# Reading a Nanobody Interface on a PIN-Domain Ribonuclease

Target, a VapC toxin family PIN domain ribonuclease from Candidatus Aerophobetes: MIFIDANIVMYAVGRPHRYKEACARIIVDISEGKIPTVTDCEILQEILYRYWYIRELEKGLQVFEDFQNLVPKIFPIGREDLIESAQILRENFPVSPRDALHVAVMRNNGVNSILSTDTHFDLIPRIQRKDPLTMSDESV

Starting binder, a nanobody: QVQLQESGGGLVQAGGSLRLSCAASGNIRSLHSMGWYRQAPGKEREFVAAILFSVLLVYADSVKGRFTISRDNAKNTVYLQMNSLKPEDTAVYYCASLNQKYWGQGTQVTVSS

Folding the sequences together gives this model.
Amino acid sequence: MIFIDANIVMYAVGRPHRYKEACARIIVDISEGKIPTVTDCEILQEILYRYWYIRELEKGLQVFEDFQNLVPKIFPIGREDLIESAQILRENFPVSPRDALHVAVMRNNGVNSILSTDTHFDLIPRIQRKDPLTMSDESV
Amino acid sequence: QVQLQESGGGLVQAGGSLRLSCAASGNIRSLHSMGWYRQAPGKEREFVAAILFSVLLVYADSVKGRFTISRDNAKNTVYLQMNSLKPEDTAVYYCASLNQKYWGQGTQVTVSS
């Protein structure tokens, strides 16, 4: 199972970028059941916040609605996840509190791979980052 | 619940055009992504085109440049404009929601040489 990061969806929907076509193809592959994906409730909040911040809330609501129906399993965020994320931050990996929370949720649910454009995840022990550019060719 | 209804299939000569429609009804307010799939006899169903998140258009390589997906939000209808049709486009065409929870009944497209 692979944890999907918000940047996959945002690049797919965003302006032309080297990641856009690969991320769009990944969304289609997920919809066809070719990539077994999970995410967490904080990813959903992150999507809403990022689109609100760039003044595109209507698009953000549309992405939120379809994305939460696309991903078959969405982990809740509990106190145990927050406690683990605080411990990750104490270990001084160069990750934001939000990304530390995603790592905590992954650890607490036995998920070891993340689909993300953010190379900071490469620095976290026992997490394997999957780059969208290397995924899209072999999944078809 | 969501109900999807395809229309617009038929018989056409190679090089011709058809426009398929997919009307959505029911609890559709949160349905922003829809797509078209096709299945030829003896083959697996394959992706054709989608509108994702109301804004992103994705096409299979085999139809890119010939097919255009569009949406009329007032009618809750997604269209597939198929131009420069080839015999290999012959299939039953289905519309579906992105998560593939809802499917239409299918409409036959036959392209004669």

VapC proteins are the toxin halves of bacterial toxin-antitoxin pairs, and they act by cutting RNA. Every structure and every outcome described here was computed; none was measured in an assay. Residues are numbered sequentially along each chain as shown, not by an antibody scheme.

## The site and the starting contacts

The modeled site lay mostly on helices of the target and mixed two kinds of surface. One was nonpolar, built from target residues such as Ala12, Val13, Ala24, Ile27 and Val28. The other was polar and largely acidic, with Glu32, Gln62, Glu65 and Asp66.

The starting binder met both. In its first loop, Ser30, His32 and Ser33 sat near target Glu65 and Asp66. In its second loop, Leu52, Phe53, Leu56 and Val58 covered the nonpolar patch. In its third loop, Leu98 lay against target Ser31 and Leu70, while the side chain of Gln100 hydrogen-bonded to the backbone of Ser31. Framework residues Tyr37 and Phe47 contacted target Glu32 and Val28.

Each variant below was compared with the working design, meaning the best design found up to that point.

## The first loop: position 29

The Arg29Ser variant was set against the working design, and its predicted binding was indistinguishable. Binder Arg29, in the first loop, had made no steady contact with the target, and Ser29 only grazed target Glu65. Exchanging a long, charged side chain for a small, polar one therefore disturbed little that the model could show. The working design kept Arg29.

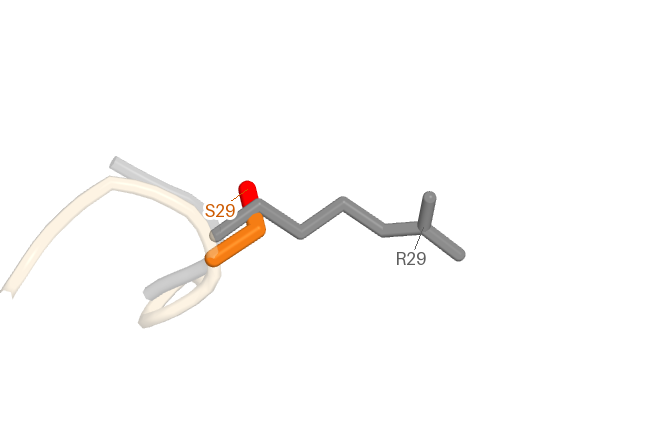
Arg29Ser, with the old side chain in gray and the new one in orange; target residues are blue in these close-ups, but none lies close enough to be drawn here. Throughout, dashed lines are the polar contacts of just the one model drawn; only those that persist from model to model count as bonds in the text.

## The second loop: positions 55, 58 and 53

The sequence containing Val55Ala was predicted to bind the target more tightly. Binder Val55, in the second loop, had made only a slight contact with target Val13, and Ala55 made no steady contact at all. The gain thus came without any new contact at this position, and the listed contacts do not explain it. Val55Ala was carried forward into the working design.

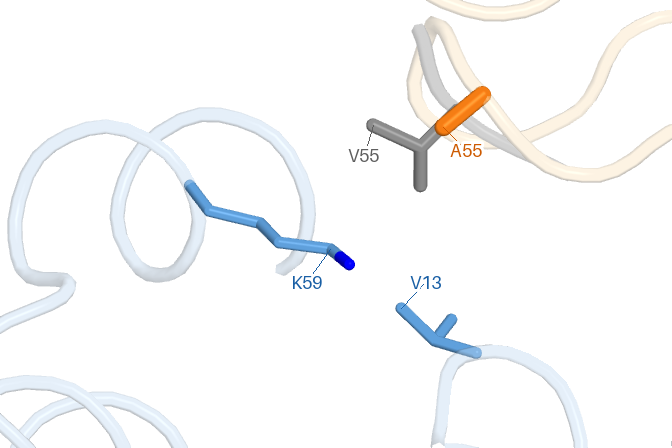
Val55Ala, shown with target residues Val13 and Lys59.

The modeled complex suggested that Val58Ala, versus the working design, loosened binding to the target. Binder Val58, near the end of the second loop, had packed against target Val28; the smaller Ala58 only brushed it. Elsewhere, Ser54 gained a hydrogen bond to target Gln62, but His32 lost its backbone hydrogen bond to Asp66 and Tyr37 lost its packing on Glu32. A likely reason for the decline is that alanine was too small to cover this nonpolar spot. Val58 stayed.

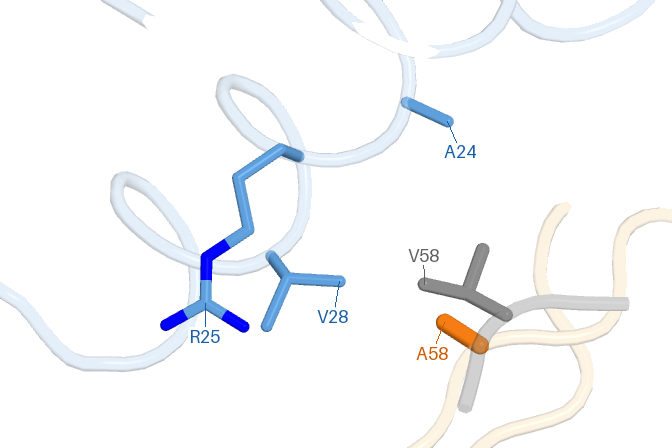
Val58Ala, shown with target residues Ala24, Arg25 and Val28.

With Val58Leu, the binder's engagement with the target was predicted to be impaired. Leu58 still packed against target Val28 and added Ala24, so nonpolar contact had grown rather than shrunk. The contacts alone do not account for the loss, though the extra bulk may have fitted poorly. The working design again kept valine.

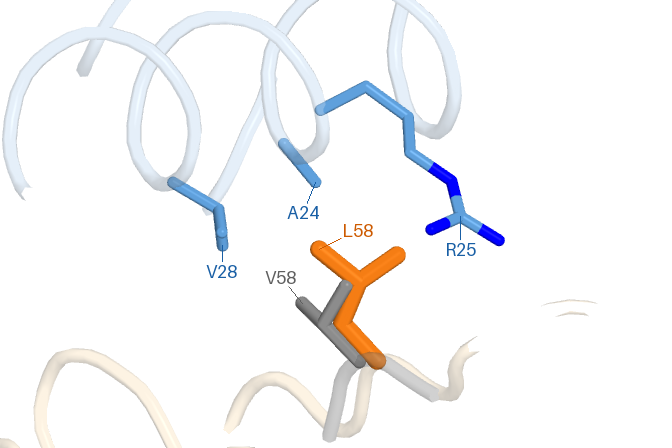
Val58Leu, shown with target residues Ala24, Arg25 and Val28.

In this binder, Val58Phe reduced predicted binding. The large aromatic ring reached target Glu21, Ala24, Arg25 and Val28, a much wider set of neighbors than valine had. More contact again failed to bring a better prediction. Taken with the alanine and leucine variants, this suggests that the position was sensitive to size in both directions. Val58 remained in place.

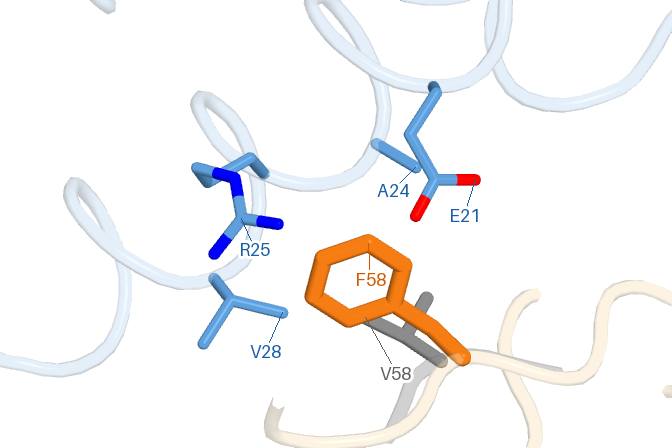
Val58Phe, shown with target residues Glu21, Ala24, Arg25 and Val28.

The Phe53Tyr variant was set against the working design, and its predicted binding was inferior. Phe53, in the middle of the second loop, had packed among target Val9, Val13, Ile27, Val63 and Asp66. In the variant the whole pose shifted: Tyr53 packed on Gln62 and Glu65 instead, and its backbone hydrogen-bonded to Asp66. Leu52 and Ser54 gained contacts, while Ser30 and His32 lost some with Glu65 and Gln62. Tyrosine's added hydroxyl probably suited the nonpolar surroundings less well than phenylalanine's plain ring. Phe53 was retained.

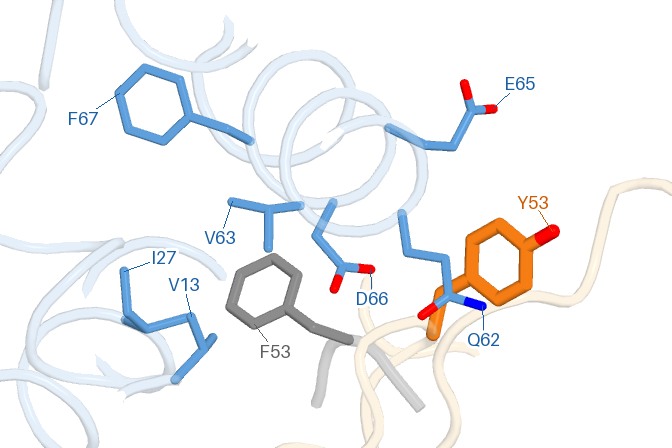
Phe53Tyr, shown with target residues Val13, Ile27, Gln62, Val63, Glu65, Asp66 and Phe67.

The sequence containing Phe53Leu was predicted to bind the target far more loosely. Leucine is nonpolar, like phenylalanine, but it is smaller and has no aromatic ring. The model did not settle on a trustworthy placement for this variant, so its contacts cannot be read. Losing the ring's broad surface is a plausible cause. Phe53 was retained once more.

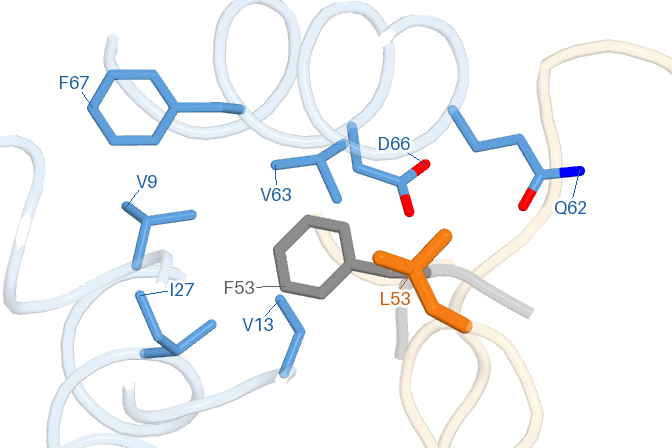
Phe53Leu, shown with target residues Val9, Val13, Ile27, Gln62, Val63, Asp66 and Phe67.

## Across the first and third loops: positions 30, 98, 32 and 31

The modeled complex suggested that Ser30Ala, versus the working design, left binding to the target about the same. Binder Ser30, in the first loop, had packed against target Glu65, and Ala30 did likewise. The edit removed a hydroxyl and little else, so that group probably contributed little here. The working design kept serine.

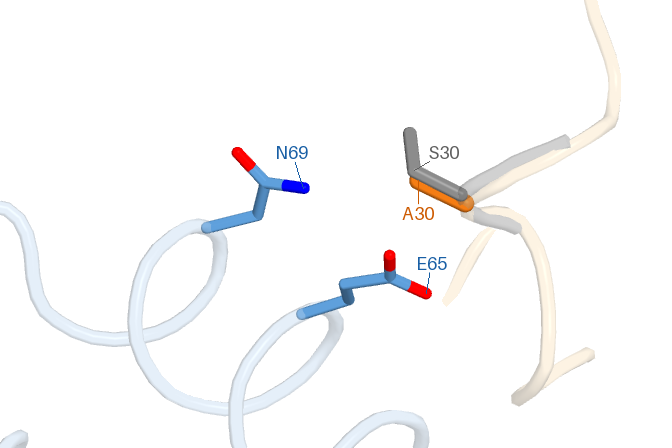
Ser30Ala, shown with target residues Glu65 and Asn69.

With Leu98His, the binder's engagement with the target was predicted to be severely impaired. Leu98, in the third loop, had packed on target Ser31 and Leu70. The variant gave no reliable pose, so no replacement contacts can be described. A polar histidine was probably a poor substitute for a greasy side chain beside Leu70. Leu98 stayed.

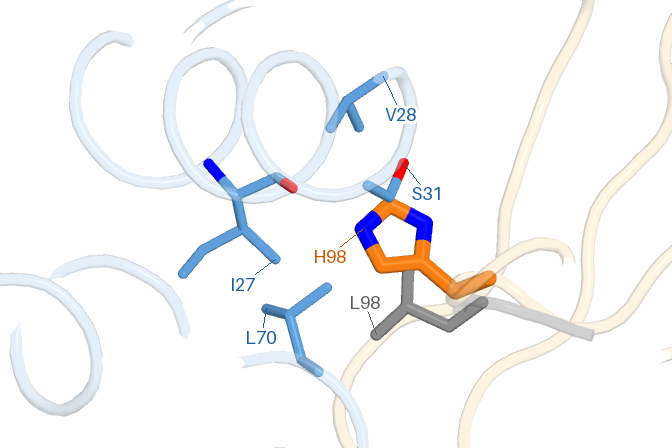
Leu98His, laid onto the earlier design's pose and shown with target residues Ile27, Val28, Ser31 and Leu70.

In this binder, Ser30Gly did not noticeably alter predicted binding. Gly30, with no side chain to offer, made only light contact with target Glu65, Asp66 and Asn69, where serine had packed on Glu65. Like the alanine variant, this one suggests that the side chain at position 30 mattered little. Ser30 was kept.

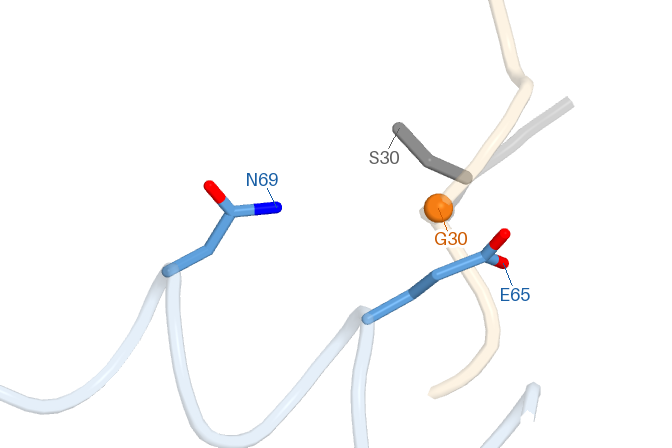
Ser30Gly, shown with target residues Glu65 and Asn69.

The His32Gln variant was set against the working design, and its predicted binding was inferior. His32, in the first loop, had packed on target Gln62, Glu65 and Asp66, with a side-chain hydrogen bond to Glu65 and a backbone one to Asp66. Gln32 kept only the packing on Gln62 and Asp66, and neighboring Ser30 lost its contact with Glu65. Glutamine is polar but not aromatic, and the lost contacts fit the weaker prediction. His32 remained.

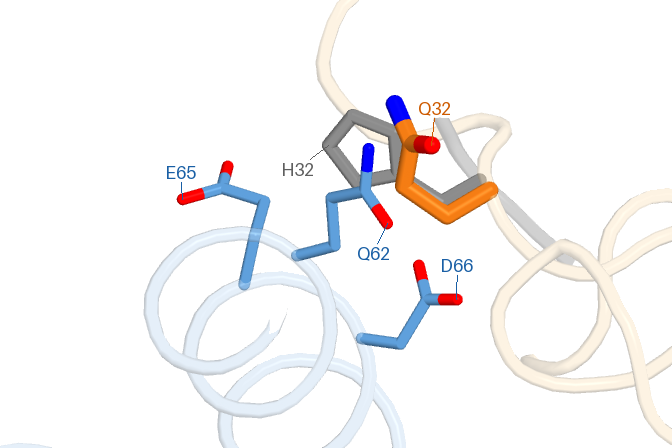
His32Gln, shown with target residues Gln62, Glu65 and Asp66.

The sequence containing Leu31Lys was predicted to bind the target more loosely. Leu31, also in the first loop, had only skimmed target Asp66, and Lys31 found no steady partner, although a positive charge might have been expected to suit this acidic neighborhood. Ser30 also lost its packing on Glu65. These small changes do not clearly explain the result. Leu31 was kept.

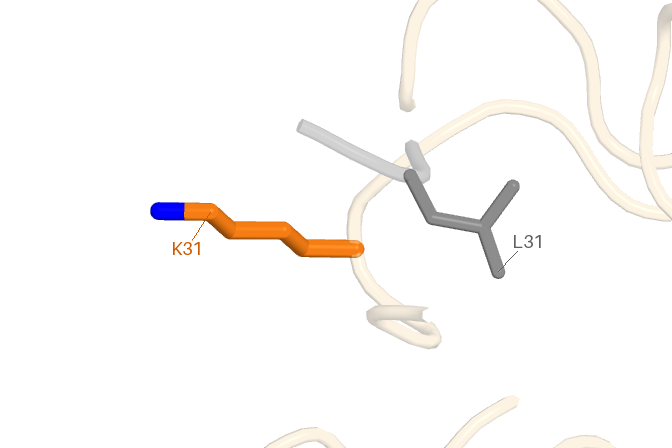
Leu31Lys, with the old binder laid onto the new pose; no target residue lies close enough to be drawn.

The modeled complex suggested that His32Tyr, versus the working design, did not appreciably change binding to the target. Tyr32 packed on the same three target residues, Gln62, Glu65 and Asp66, and kept the backbone hydrogen bond to Asp66. It gave up the side-chain hydrogen bond to Glu65, and Ser30 lost its packing there. Since tyrosine held level where glutamine had not, an aromatic ring may be what this position chiefly needed. The working design kept histidine.

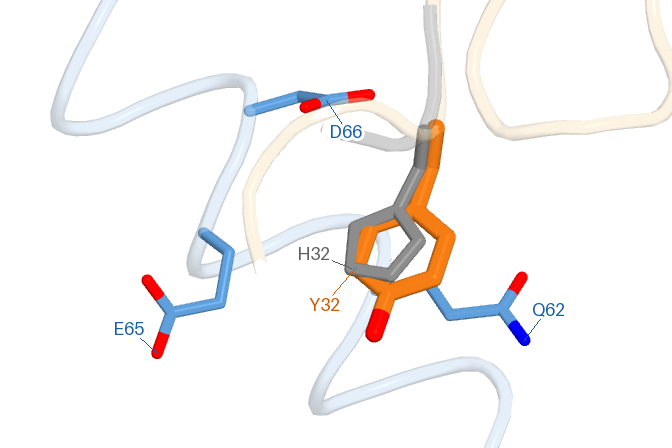
His32Tyr, shown with target residues Gln62, Glu65 and Asp66.

## The second and third loops: positions 52, 54 and 98

With Leu52Trp, the binder's engagement with the target was predicted to be enhanced. Leu52, in the second loop, had packed on target Ile27 alone; Trp52 covered Ile27, Val28 and Asp66. The pose shifted as well. His32 exchanged its contacts with Gln62 and Glu65 for packing and a hydrogen bond at Asn69, and Tyr37 gained a hydrogen bond to Glu32. The broad aromatic surface of tryptophan is a likely contributor, though the shift makes its share hard to separate. Leu52Trp joined Val55Ala in the working design.

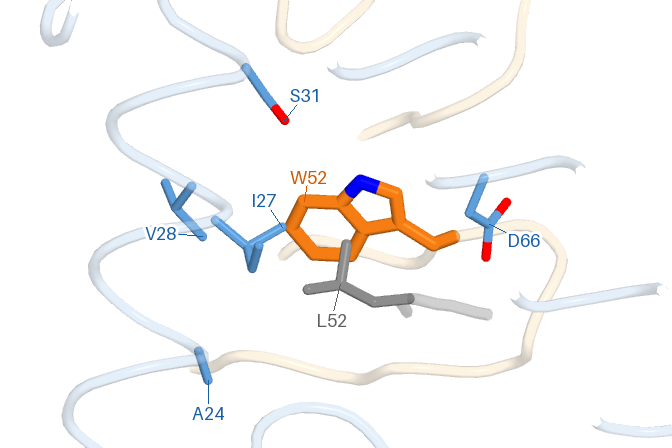
Leu52Trp, shown with target residues Ala24, Ile27, Val28, Ser31 and Asp66.

In this binder, Ser54Trp sharply reduced predicted binding. Ser54, two places along the same loop, had packed on target Gln62 and Val63 and had hydrogen-bonded to Asp66 through both its backbone and its side chain. No dependable pose emerged for the variant. A bulky tryptophan probably could not occupy the space that the small serine had filled. Ser54 stayed.

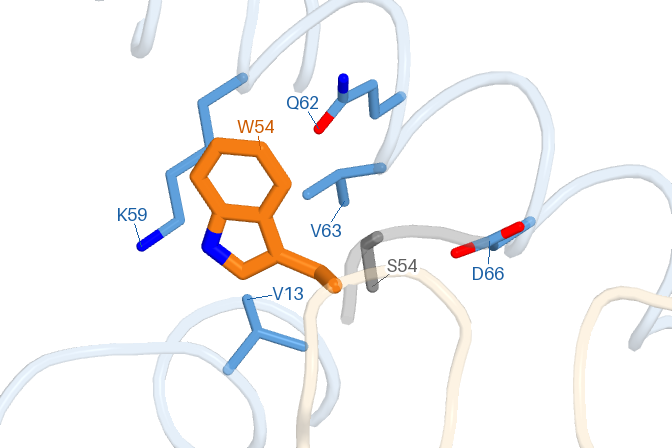
Ser54Trp, shown with target residues Val13, Lys59, Gln62, Val63 and Asp66.

The Leu98Met variant was set against the working design, and its predicted binding was superior. In the third loop, Leu98 had packed on target Ser31; Met98 touched Val28, Ser31 and Glu32, each only lightly. Elsewhere, His32 gained packing on Glu65 and Gln100 on Glu32. Methionine kept the position nonpolar, which may have helped, but the direct contacts were too light to explain the gain alone. Leu98Met was carried forward alongside Val55Ala and Leu52Trp.

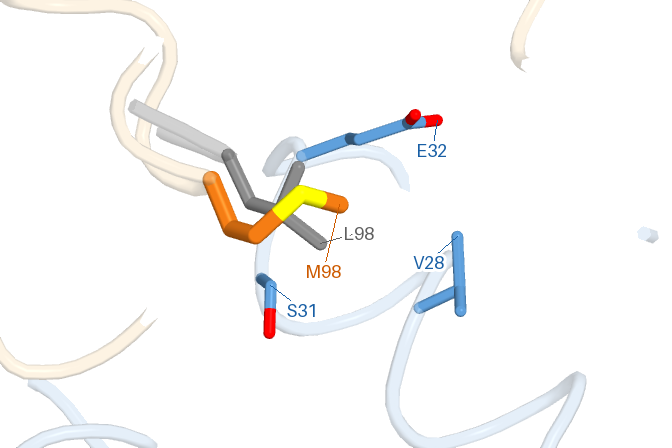
Leu98Met, shown with target residues Val28, Ser31 and Glu32.

## The first loop beside the new tryptophan: positions 33 and 29

The sequence containing Ser33Asn was predicted to bind the target more loosely. In the working design's current pose, Ser33 made no steady contact, and Asn33 only grazed target Asp66. Meanwhile Trp52 lost its packing on Val28 and picked up Ser31 and Leu70. The larger side chain may have disturbed the tryptophan's placement, though the model cannot prove that link. Ser33 was kept.

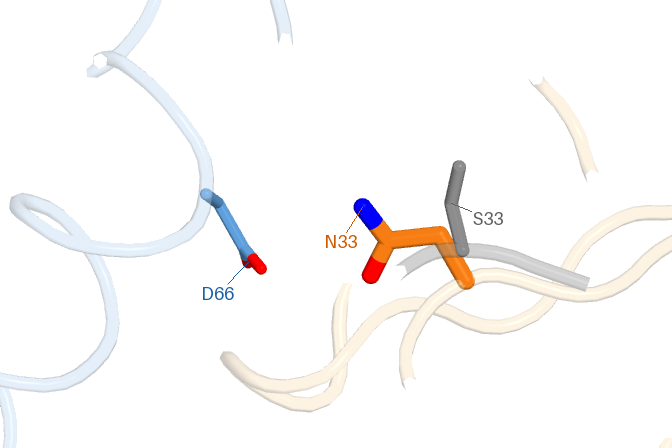
Ser33Asn, shown with target residue Asp66.

The modeled complex suggested that Arg29Tyr, versus the working design, greatly loosened binding to the target. Neither Arg29 nor Tyr29 made a steady contact of its own. Trp52 again traded Val28 for Ser31 and Leu70, and Val58 lost its packing on Ala24. These indirect changes seem modest beside so large a predicted drop, which remains largely unexplained. Arg29 stayed.

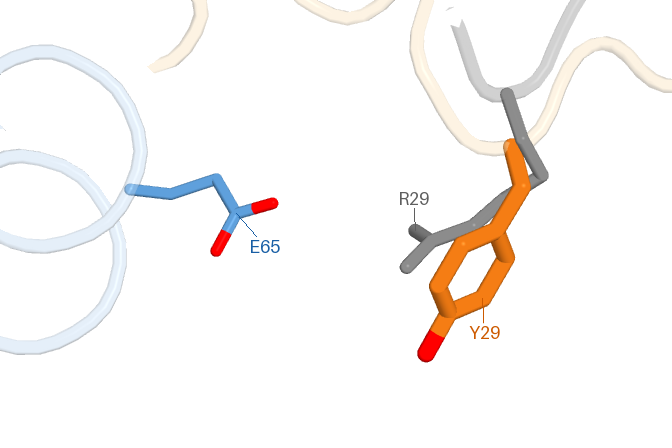
Arg29Tyr, shown with target residue Glu65.

## The final design

The best design overall carried Val55Ala, Leu52Trp and Leu98Met, and it was predicted to bind far better than the starting binder. Its modeled interface deserves moderate confidence.

Final binder: QVQLQESGGGLVQAGGSLRLSCAASGNIRSLHSMGWYRQAPGKEREFVAAIWFSALLVYADSVKGRFTISRDNAKNTVYLQMNSLKPEDTAVYYCASMNQKYWGQGTQVTVSS

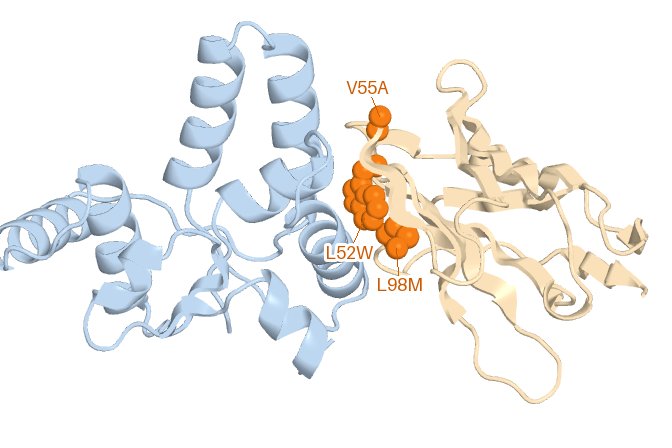
The whole final complex, with the target in pale blue, the binder in pale orange and the side chains that differ from the start as orange spheres.

## What this target wants from a binder

The predictions favored a second loop that covers the target's nonpolar patch with side chains of well-chosen size. At position 52, a broad aromatic residue was preferred: tryptophan reached target Ile27, Val28 and Asp66. At position 53, phenylalanine outranked both tyrosine and leucine, although both were tried before the pose shifted. At position 58, valine outranked smaller and larger nonpolar residues alike, a reminder that more contact need not mean a better fit. At position 55, alanine was favored over valine, for reasons the contacts leave open.

On the polar side, Ser54 appeared to be best left small, with its hydrogen bonds to target Asp66 intact. Position 32 favored an aromatic ring near Glu65 and its neighbors; histidine and tyrosine ranked level, and glutamine fell behind. In the third loop, position 98 favored a flexible nonpolar side chain, with methionine ahead of leucine and histidine far behind.

Some positions tolerated change. Serine, alanine and glycine were nearly interchangeable at position 30. Position 29 accepted serine but not tyrosine, though the two were tried in different working designs. The predictions also advised against lysine at position 31 and asparagine at position 33, even though neither original residue made much direct contact when it was replaced.